Interviewer: The target is an ester cyclase from Halobacteriales, possibly just one domain of it: MTPQTLTTENHEIAERVFTDLLDGHDLALIPDLYAADCALYGMTGPEPIDREEYETFLSMYFEAFPDLSFEIEETISDGDRVGVRWTSRGTHTGELMDLPVTGKPVTVTGLSFIHIDGGMITAVYNNHDRLGLLEQLGAIPDSPRKMVGFVLGQLRGRLARR

The starting binder is an antibody Fv: VH: EVQLVESGGGLMRPGGSLKLSCAASGFIFGMFDFSWVRQTPEKRLEWVAYISYSGSTKYYADTEKGRFTISRDNAKNTLYLQLSSLKIEDTAMYYCVRELHSTRALRYWGQGTSVTVSS VL: DIKMTQSPSSMYASLGERVTFTCKASQDISNLLSWFQQRPGKSPKTLIYRASTLKDGVPSRFSGSGSGQDYSLTISSLEYEDMGVYFCLQSYEIPYTFGGGTKLELK

A model of the two together, with the target as the first chain:
């Protein structure tokens, strides 16, 4: 397989992730696109998640934002690497962890760096605007006064557990 | 590796109470829904209770409504089942089960903890 | 409540034999059906979910099929370690309900 042919096939795999899995909400595609030992970084914290954890992660967001959409802004492809810059939009109408339903629209931008081997995704390095997401949902303070109240609330929670 | 370890079972008289615990490790606990499932002495499997990953949604089998309470502490990676007003029919092996959220498939089972209710 | 009926209740089979278990739901459950194996003295182990999706690490001799109300689990070539009880479960609606199990014993 030539390097140019491999790049084209890998670009198409990355596009299916954004069009069919993410924008189309088709979780059944995960075993078709992601290797069983795939590691996904930047989803929930510093440690990677596996393919089953990723399916759960996506299902939580699709339930919280039933209209969640993804648009590819640009891609860069070279062999077994695909870089994607994207924008996601949705309306918060379902449960998401500790957040009460807000009804608020959100727009989040991000970057994904995707490793593909043997036609399967083996790693994703994801970065997205988590702070912007939380601010738009009202989950974190947007002023010094609210920041002080937030910090004091967290400290009271810790002291109450003593 | 996914590990689910139940504890807190024992021998009780009818009308008693027990609190079962399930200690979880090897995965991000707060990402998963859980169920308690029991296996009777006759080897029948019975779903008992469900709790969503946030703890905001809970469901109970009809026979356990009002007597059992499912809860979780995501900071401690622990799932709980409070059993109250125990009956002889509650005698079973109780399993902690991790679900796949999208399908509610019971994917990972703990080792079980035994509850015996007898007069 | 959705009733799950498994058949047969028990069977004997020889090593290498093809074995099929069935599970019937009292209504359409949209393929939200799982299969479990319980070996003697052990906790249940998930084999298949979504009617036909093999859980990672489960041998390829296991397969699931069916739709609507009628589902099957097949072992293509029976191995010694496959002895135990097999259960189905619907998770389409609360309350989740299990079948009564099929006990498989080796000849």
């Amino acid at each position: 397989m030539t390097p140019q042919t491999l790049t084209t096939e890998n670009h198409e795999i990355a596009e299916r992730v954004f069009t069919d899995l993410l924008d189309g909400h088709d979780l059944a595609l995960i075993p078709d696109l992601y290797a069983a030992d795939c590691a996904l970084y930047g989803m929930t914290g510093p440690e990677p998640i596996d393919r089953e954890e990723y399916e759960t992660f996506l299902s939580m967001y699709f339930e919280a934002f039933p209209d969640l959409s993804f648009e590819i802004e640009e891609t860069i492809s070279d062999g077994d690497r695909v870089g994607v810059r994207w924008t996601s939009r949705g309306t918060h109408t379902g449960e998401l962890m500790d957040l009460p339903v807000t009804g608020k629209p959100v727009t989040v931008t991000g970057l994904s760096f995707i490793h593909i081997d043997g036609g399967m995704i083996t790693a994703v390095y994801n970065n997205h605007d988590r702070l912007g997401l939380l601010e738009q949902l009202g989950a974190i303070p947007d002023s010094p006064r609210k920041m002080v109240g937030f910090v004091l609330g967290q400290l009271r929670g810790r002291l109450a557990r003593r | 590796e996914v590990q689910l370890v139940e504890s807190g079972g024992g021998l009780m008289r009818p009308g008693g109470s027990l609190k079962l615990s399930c200690a979880a490790s090897g995965f991000i606990f707060g990402m998963f829904d859980f169920s308690w499932v029991r296996q009777t002495p006759e080897k029948r499997l019975e779903w008992v209770a469900y709790i969503s990953y946030s703890g905001s949604t809970k469901y109970y089998a009809d026979t356990e409504k009002g007597r059992f309470t499912i809860s979780r502490d995501n900071a401690k990676n622990t799932l709980y089942l409070q059993l109250s007003s125990l009956k002889i029919e509650d005698t079973a092996m109780y399993y902690c089960v991790r679900e796949l959220h999208s399908t509610r498939a019971l994917r990972y089972w703990g080792q079980g903890t035994s509850v015996t209710v007898s007069s | 409540d959705i009733k799950m009926t498994q058949s047969p209740s028990s069977m004997y089979a020889s090593l290498g034999e093809r074995v099929t278990f069935t599970c019937k739901a009292s209504q359409d459950i949209s393929n939200l059906l799982s299969w479990f194996q319980q070996r003697p003295g052990k906790s249940p182990k998930t084999l298949i979910y979504r009617a036909s999706t093999l859980k990672d690490g489960v041998p390829s001799r296991f397969s699931g099929s069916g739709s609507g109300q009628d589902y099957s689990l097949t072992i293509s070539s029976l191995e010694y370690e496959d002895m135990g009880v097999y259960f189905c479960l619907q998770s389409y609606e609360i309350p989740y309900t299990f079948g009564g199990g099929t006990k498989l014993e080796l000849k």

Where do they meet?

Designer: At a largely helical, acidic site. Numbering sequentially along each chain, heavy-chain CDR-H3 faces the target's Glu52, Glu55 and Glu63, while CDR-H1 and CDR-H2 reach its Glu53, Phe57, Met60 and Met97. Light-chain CDR-L2 adds salt bridges. All these structures come from a prediction model, and every effect is a computed assessment of the interface rather than a measurement.

Interviewer: Call the best design so far the template, and compare each mutant with it. What happens with lysine in place of heavy-chain Ser54, together with lysine in place of light-chain Arg50?

Designer: Predicted affinity falls, and the template stays. Ser54 only grazes the target's Glu95, whereas Arg50 forms a salt bridge with its Glu55. Lysine might not reproduce arginine's reach and hydrogen bonding, but the model cannot place this mutant reliably, and either replacement could be responsible.

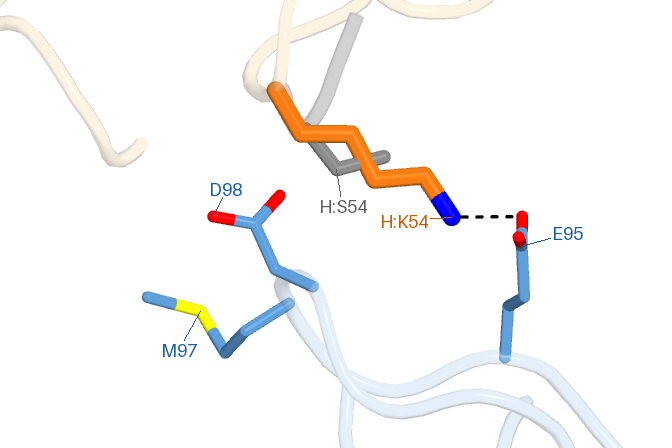
Lysine in place of heavy-chain Ser54 near target Glu95, Met97 and Asp98, with the old side chain gray, the new one orange and target residues blue. Each close-up shows one of several predicted models, with close polar atoms joined by dashes; a bond that most other predictions lack is treated as absent in the text.

Interviewer: And valine in place of heavy-chain Ser56?

Designer: The calculation is essentially indifferent, so serine remains. It brushes the target's Glu95, and valine makes no lasting contact. There seems to be little to lose here in this template.

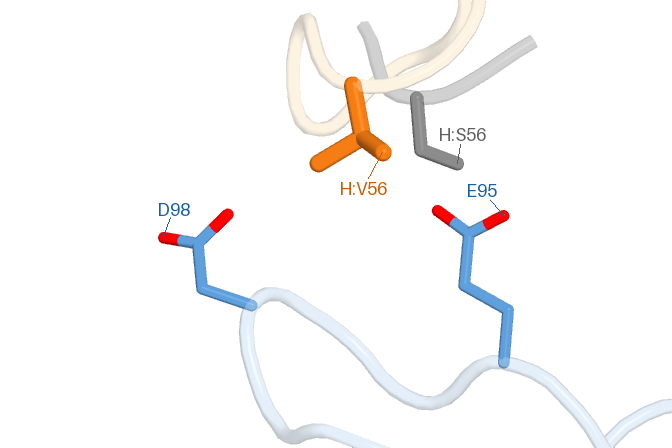
Valine in place of heavy-chain Ser56, with target Glu95 and Asp98.

Interviewer: What about tryptophan in place of heavy-chain Met31?

Designer: Predicted affinity rises, and this mutant becomes the template. Methionine, in CDR-H1, lies against the target's Thr44, Glu53, Thr56 and Phe57. Tryptophan gives up the Thr56 contact but extends to Ile49, Met60 and Met97. Its broad ring probably covers this hydrophobic patch more fully than a slender methionine can.

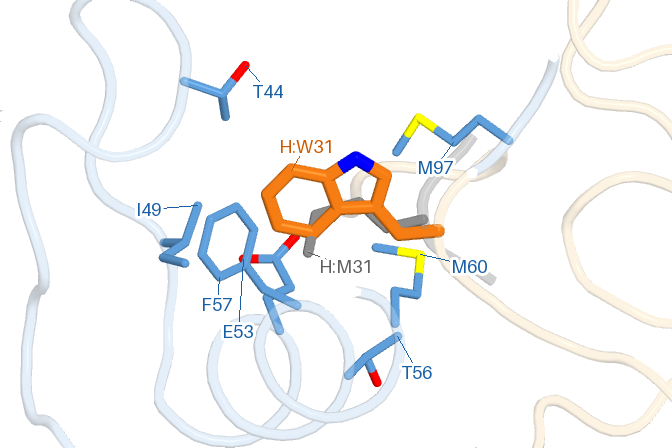
Tryptophan in place of heavy-chain Met31 among target Thr44, Ile49, Glu53, Thr56, Phe57, Met60 and Met97.

Interviewer: How does phenylalanine in place of heavy-chain Arg98 fare?

Designer: It underperforms badly in silico and is dropped. The arginine, at the base of CDR-H3, pairs with the target's Glu52. Phenylalanine offers that carboxylate no polar partner, and its rigid ring may fit poorly, though the mutant's pose is too uncertain to tell.

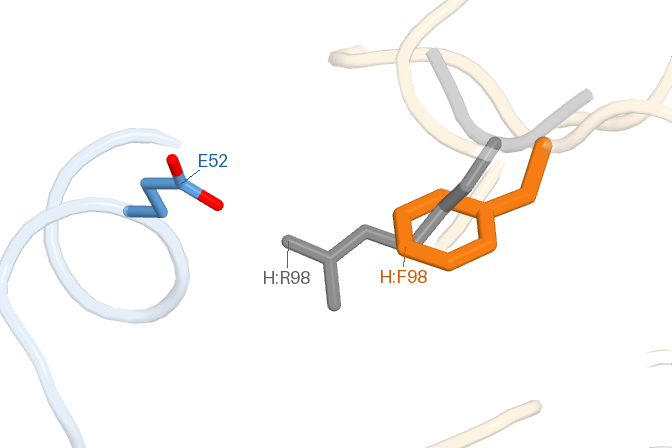
Phenylalanine in place of heavy-chain Arg98, beside target Glu52.

Interviewer: Take arginine in place of heavy-chain His101.

Designer: That is predicted to boost binding, and it joins the template. Histidine touches the target's Ser59 and hydrogen-bonds to its Glu63. Arginine makes a salt bridge with Glu63 instead. Histidine is mostly neutral at physiological pH, so a dependable positive charge plausibly suits the glutamate better.

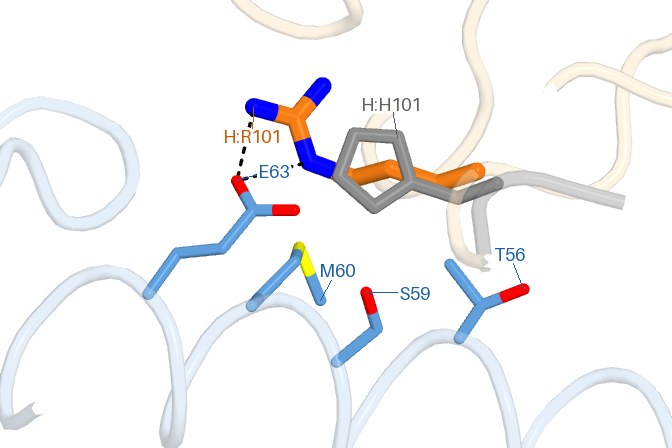
Arginine in place of heavy-chain His101, with target Thr56, Ser59, Met60 and Glu63.

Interviewer: What does tyrosine in place of light-chain Leu32 do?

Designer: Predicted affinity holds level, and we keep leucine. Neither side chain at this CDR-L1 position consistently reaches the target, so the aromatic ring apparently has nothing to engage.

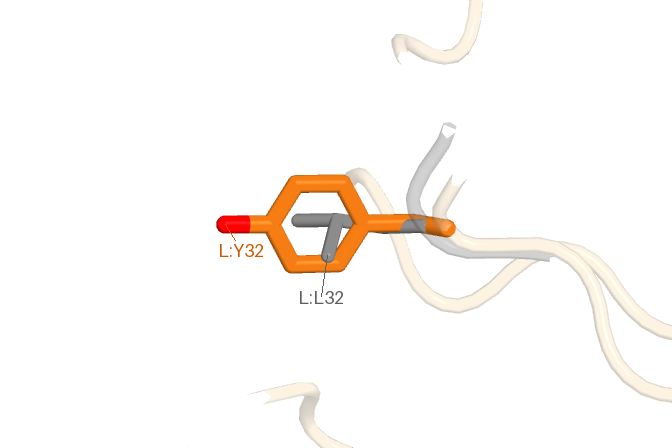
Tyrosine in place of light-chain Leu32, with no target residue near enough to show.

Interviewer: Suppose we have isoleucine in place of heavy-chain Arg101 and glutamate in place of light-chain Asp56.

Designer: The mutant is much less likely to bind, by the model, and neither replacement is kept. Isoleucine cannot maintain the salt bridge to the target's Glu63. Asp56 pairs with the target's Arg51 but also sits near its Glu52, so a longer acid could worsen that repulsion. Without a trustworthy pose or separate mutants, these remain possibilities.

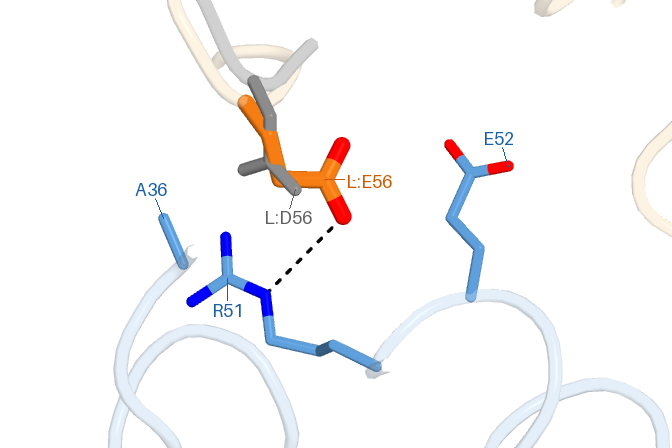
Glutamate in place of light-chain Asp56, near target Ala36, Arg51 and Glu52.

Interviewer: And arginine in place of heavy-chain Ser52?

Designer: It outperforms the template in silico and takes over that role. This CDR-H2 serine has no regular partner on the target, while arginine forms salt bridges with both Glu63 and Glu95. Length and charge together seem to put an idle position to work. Heavy-chain Arg101 also settles against the target's Thr56 and Ser59, hydrogen-bonding to the latter.

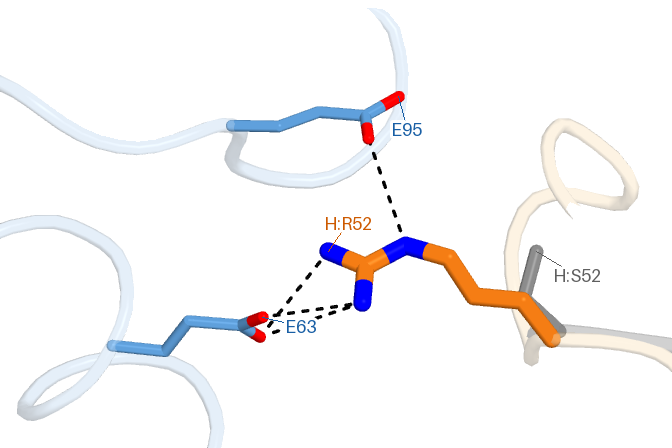
Arginine in place of heavy-chain Ser52, with target Glu63 and Glu95.

Interviewer: What about asparagine in place of heavy-chain Arg98?

Designer: Predicted binding is about the same, so arginine stays. Its salt bridge to the target's Glu52 disappears and some nearby packing loosens, but light-chain Lys55 picks up Glu52, and heavy-chain Arg107 pairs with the target's Asp50. Those may compensate. The lost bridge alone is therefore unlikely to explain the phenylalanine result. The ring's bulk or hydrophobicity may matter, although the templates also differ.

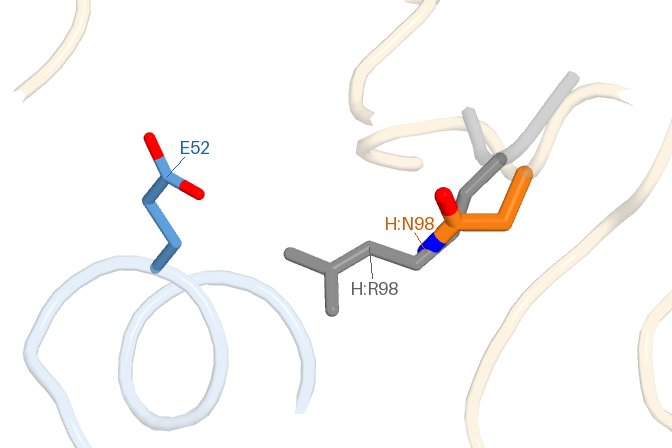
Asparagine in place of heavy-chain Arg98, beside target Glu52.

Interviewer: Consider asparagine in place of heavy-chain Arg101, with tyrosine in place of heavy-chain Ser102.

Designer: The pair is disfavored by the calculation and set aside. Asparagine only skims the target's surface, losing the Glu63 salt bridge and the hydrogen bonds to Ser59. Tyrosine rests against the target's Leu27 and Ser59 but gives up serine's hydrogen bond to Glu55, and light-chain Arg50 also lets go of that glutamate. The new contacts seem not to repay the polar losses, though the cost cannot be divided between the replacements.

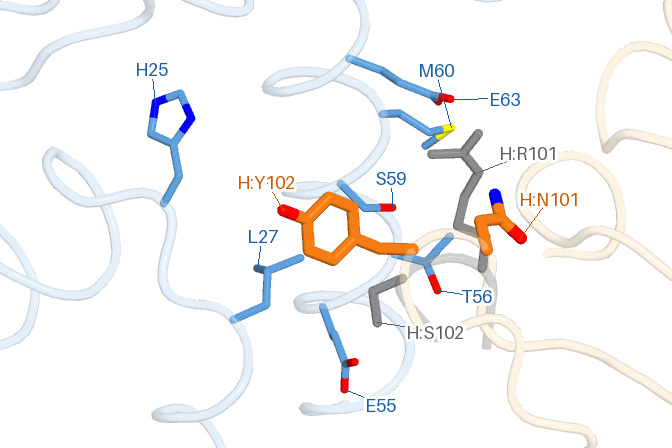
Asparagine and tyrosine in place of heavy-chain Arg101 and Ser102, with target residues including Leu27, Glu55, Ser59 and Glu63.

Interviewer: How about glutamate in place of heavy-chain Asp33 and serine in place of heavy-chain Ala105?

Designer: This mutant is more likely to bind, by the model, and both replacements enter the template. Neither position holds a contact with the target, before or after. Elsewhere, heavy-chain Trp31 gains a backbone hydrogen bond with the target's Thr56, while light-chain Arg50 loses its bridge to Glu55. The loops may be adjusting, but the contacts do not really explain the gain, and neither replacement can be credited alone.

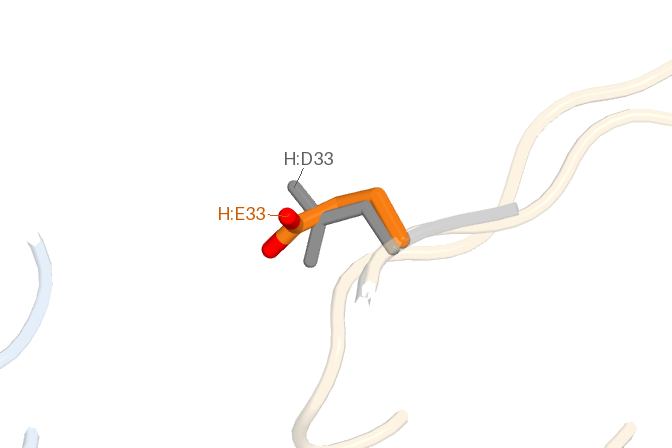
Glutamate in place of heavy-chain Asp33, with no target residue within drawing range.

Interviewer: What is the effect of phenylalanine in place of heavy-chain Tyr108?

Designer: There is no appreciable change in predicted affinity, and tyrosine is retained. Both rings, at the end of CDR-H3, make only glancing contact with the target's Glu52, suggesting the hydroxyl adds little.

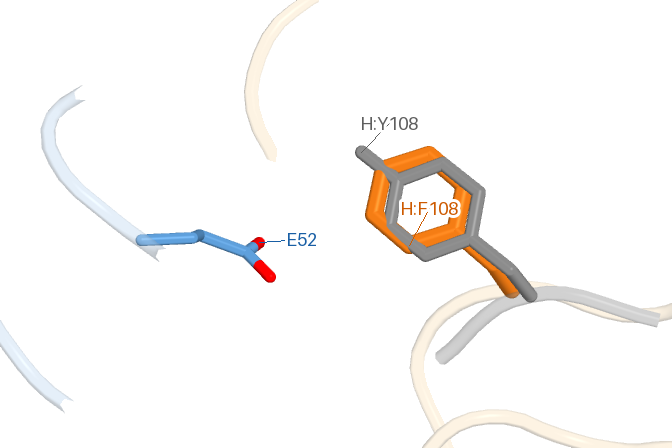
Phenylalanine in place of heavy-chain Tyr108, near target Glu52.

Interviewer: And isoleucine in place of that same Tyr108?

Designer: It ties with the template in silico and is not adopted. Even the faint contact with the target's Glu52 goes, so the ring also appears dispensable.

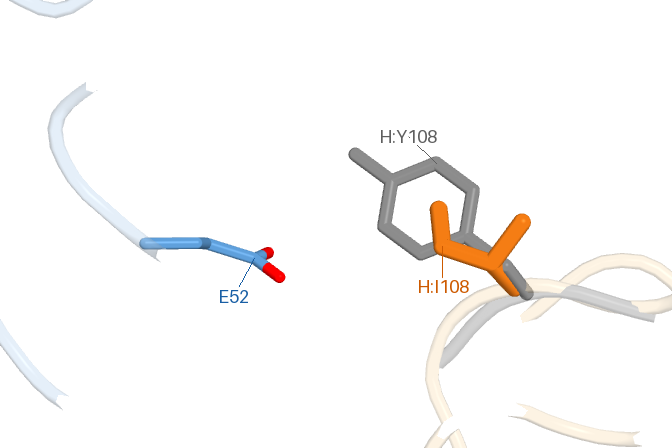
Isoleucine in place of heavy-chain Tyr108, near target Glu52.

Interviewer: What happens with glutamate in place of heavy-chain Tyr53 and proline in place of heavy-chain Ser56?

Designer: Predicted affinity falls sharply, so both are discarded. Tyrosine lies against the target's Met60 and Met97 and hydrogen-bonds to the Met97 backbone. Glutamate keeps little of that contact and brings negative charge to a hydrophobic spot on an acidic face. Proline removes the hydrogen bond that Ser56 now makes to the target's Glu95, and may distort CDR-H2. The earlier tolerance of valine points tentatively toward the tyrosine loss, but that template differs and proline is far more restrictive.

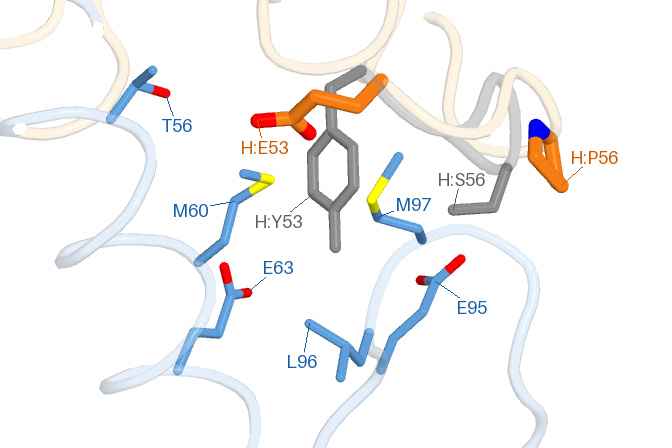
Glutamate and proline in place of heavy-chain Tyr53 and Ser56, with target residues including Met60, Glu95 and Met97.

Interviewer: What about histidine in place of heavy-chain Ser102?

Designer: The calculation rates it about even, and the template is unchanged. Histidine preserves the hydrogen bond to the target's Glu55 and also reaches its Leu27. Heavy-chain Arg107 gains a bridge to Glu55, while heavy-chain Arg101 loses its bond to the target's Ser59 backbone. The gains and losses may simply cancel.

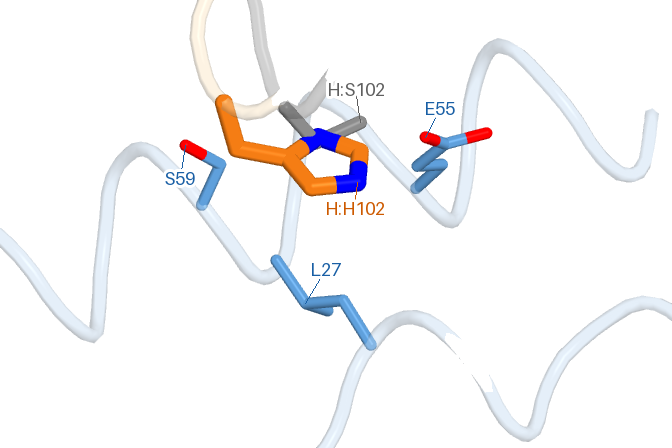
Histidine in place of heavy-chain Ser102, with target Leu27, Glu55 and Ser59.

Interviewer: And asparagine in place of heavy-chain Leu100?

Designer: By the model, it is about as likely to bind, so leucine stays. Leucine nestles against the target's Glu52 and Glu55, which asparagine hardly reaches. However, heavy-chain Arg107 now pairs with Glu55 and heavy-chain Tyr108 hydrogen-bonds to Glu52, perhaps making up the difference.

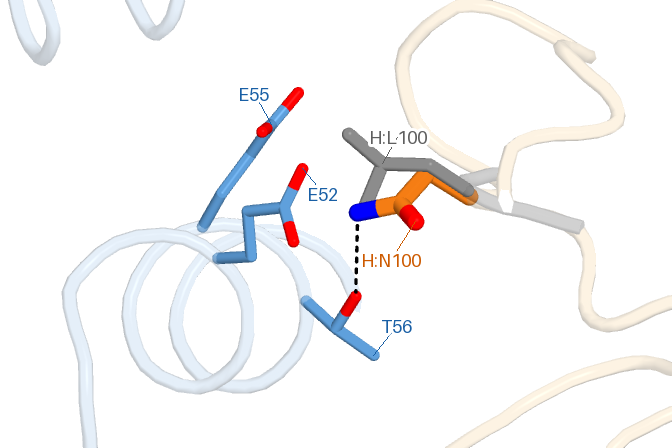
Asparagine in place of heavy-chain Leu100, with target Glu52, Glu55 and Thr56.

Interviewer: Take glycine in place of heavy-chain Ile28, plus methionine in place of light-chain Asp56.

Designer: Together they are predicted to diminish binding greatly, and neither is carried forward. Glycine keeps the backbone hydrogen bond to the target's Glu53 but loses the side-chain packing there, and may loosen CDR-H1. Methionine trades the salt bridge with the target's Arg51 for contact with its Ala36. Both mutants that alter Asp56 fare poorly, but each has another replacement, so its importance is unproven.

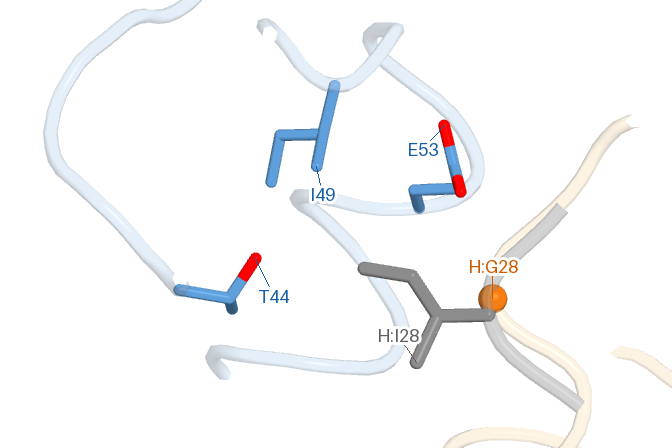
Glycine in place of heavy-chain Ile28, near target Thr44, Ile49 and Glu53.

Interviewer: Which design comes out best overall?

Designer: The template with heavy-chain Trp31, Glu33, Arg52, Arg101 and Ser105, and the original light chain. It far outperforms the start in silico, with a confidently predicted interface: VH: EVQLVESGGGLMRPGGSLKLSCAASGFIFGWFEFSWVRQTPEKRLEWVAYIRYSGSTKYYADTEKGRFTISRDNAKNTLYLQLSSLKIEDTAMYYCVRELRSTRSLRYWGQGTSVTVSS VL: DIKMTQSPSSMYASLGERVTFTCKASQDISNLLSWFQQRPGKSPKTLIYRASTLKDGVPSRFSGSGSGQDYSLTISSLEYEDMGVYFCLQSYEIPYTFGGGTKLELK

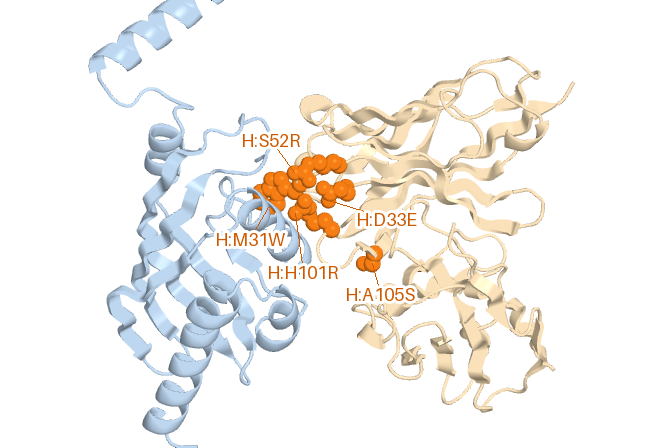
The final complex, with the target pale blue, the binder pale orange and side chains that differ from the start as orange spheres.

Interviewer: So what does this target want from a binder?

Designer: The predictions favor aromatic cover for its hydrophobic patch and positive charge for the glutamates nearby. The clearest support is for heavy-chain Trp31 over the target's Ile49, Phe57, Met60 and Met97, and for heavy-chain Arg52 and Arg101 reaching its Glu63, with Arg52 also bridging to Glu95. Heavy-chain Glu33 and Ser105 are favored as a pair, for unclear reasons.

On evidence from paired replacements, they also favor keeping aromatic heavy-chain Tyr53 against the target's methionines, hydrophobic heavy-chain Ile28 against its Glu53, and acidic light-chain Asp56 opposite its Arg51. Heavy-chain 102 suits a hydrogen-bond donor that reaches the target's Glu55, while heavy-chain 100 and 108 and light-chain 32 tolerate the replacements tried. The calculation argues against phenylalanine at heavy-chain 98 and, less directly, against removing the charge at heavy-chain 101 or putting an acid against the hydrophobic patch.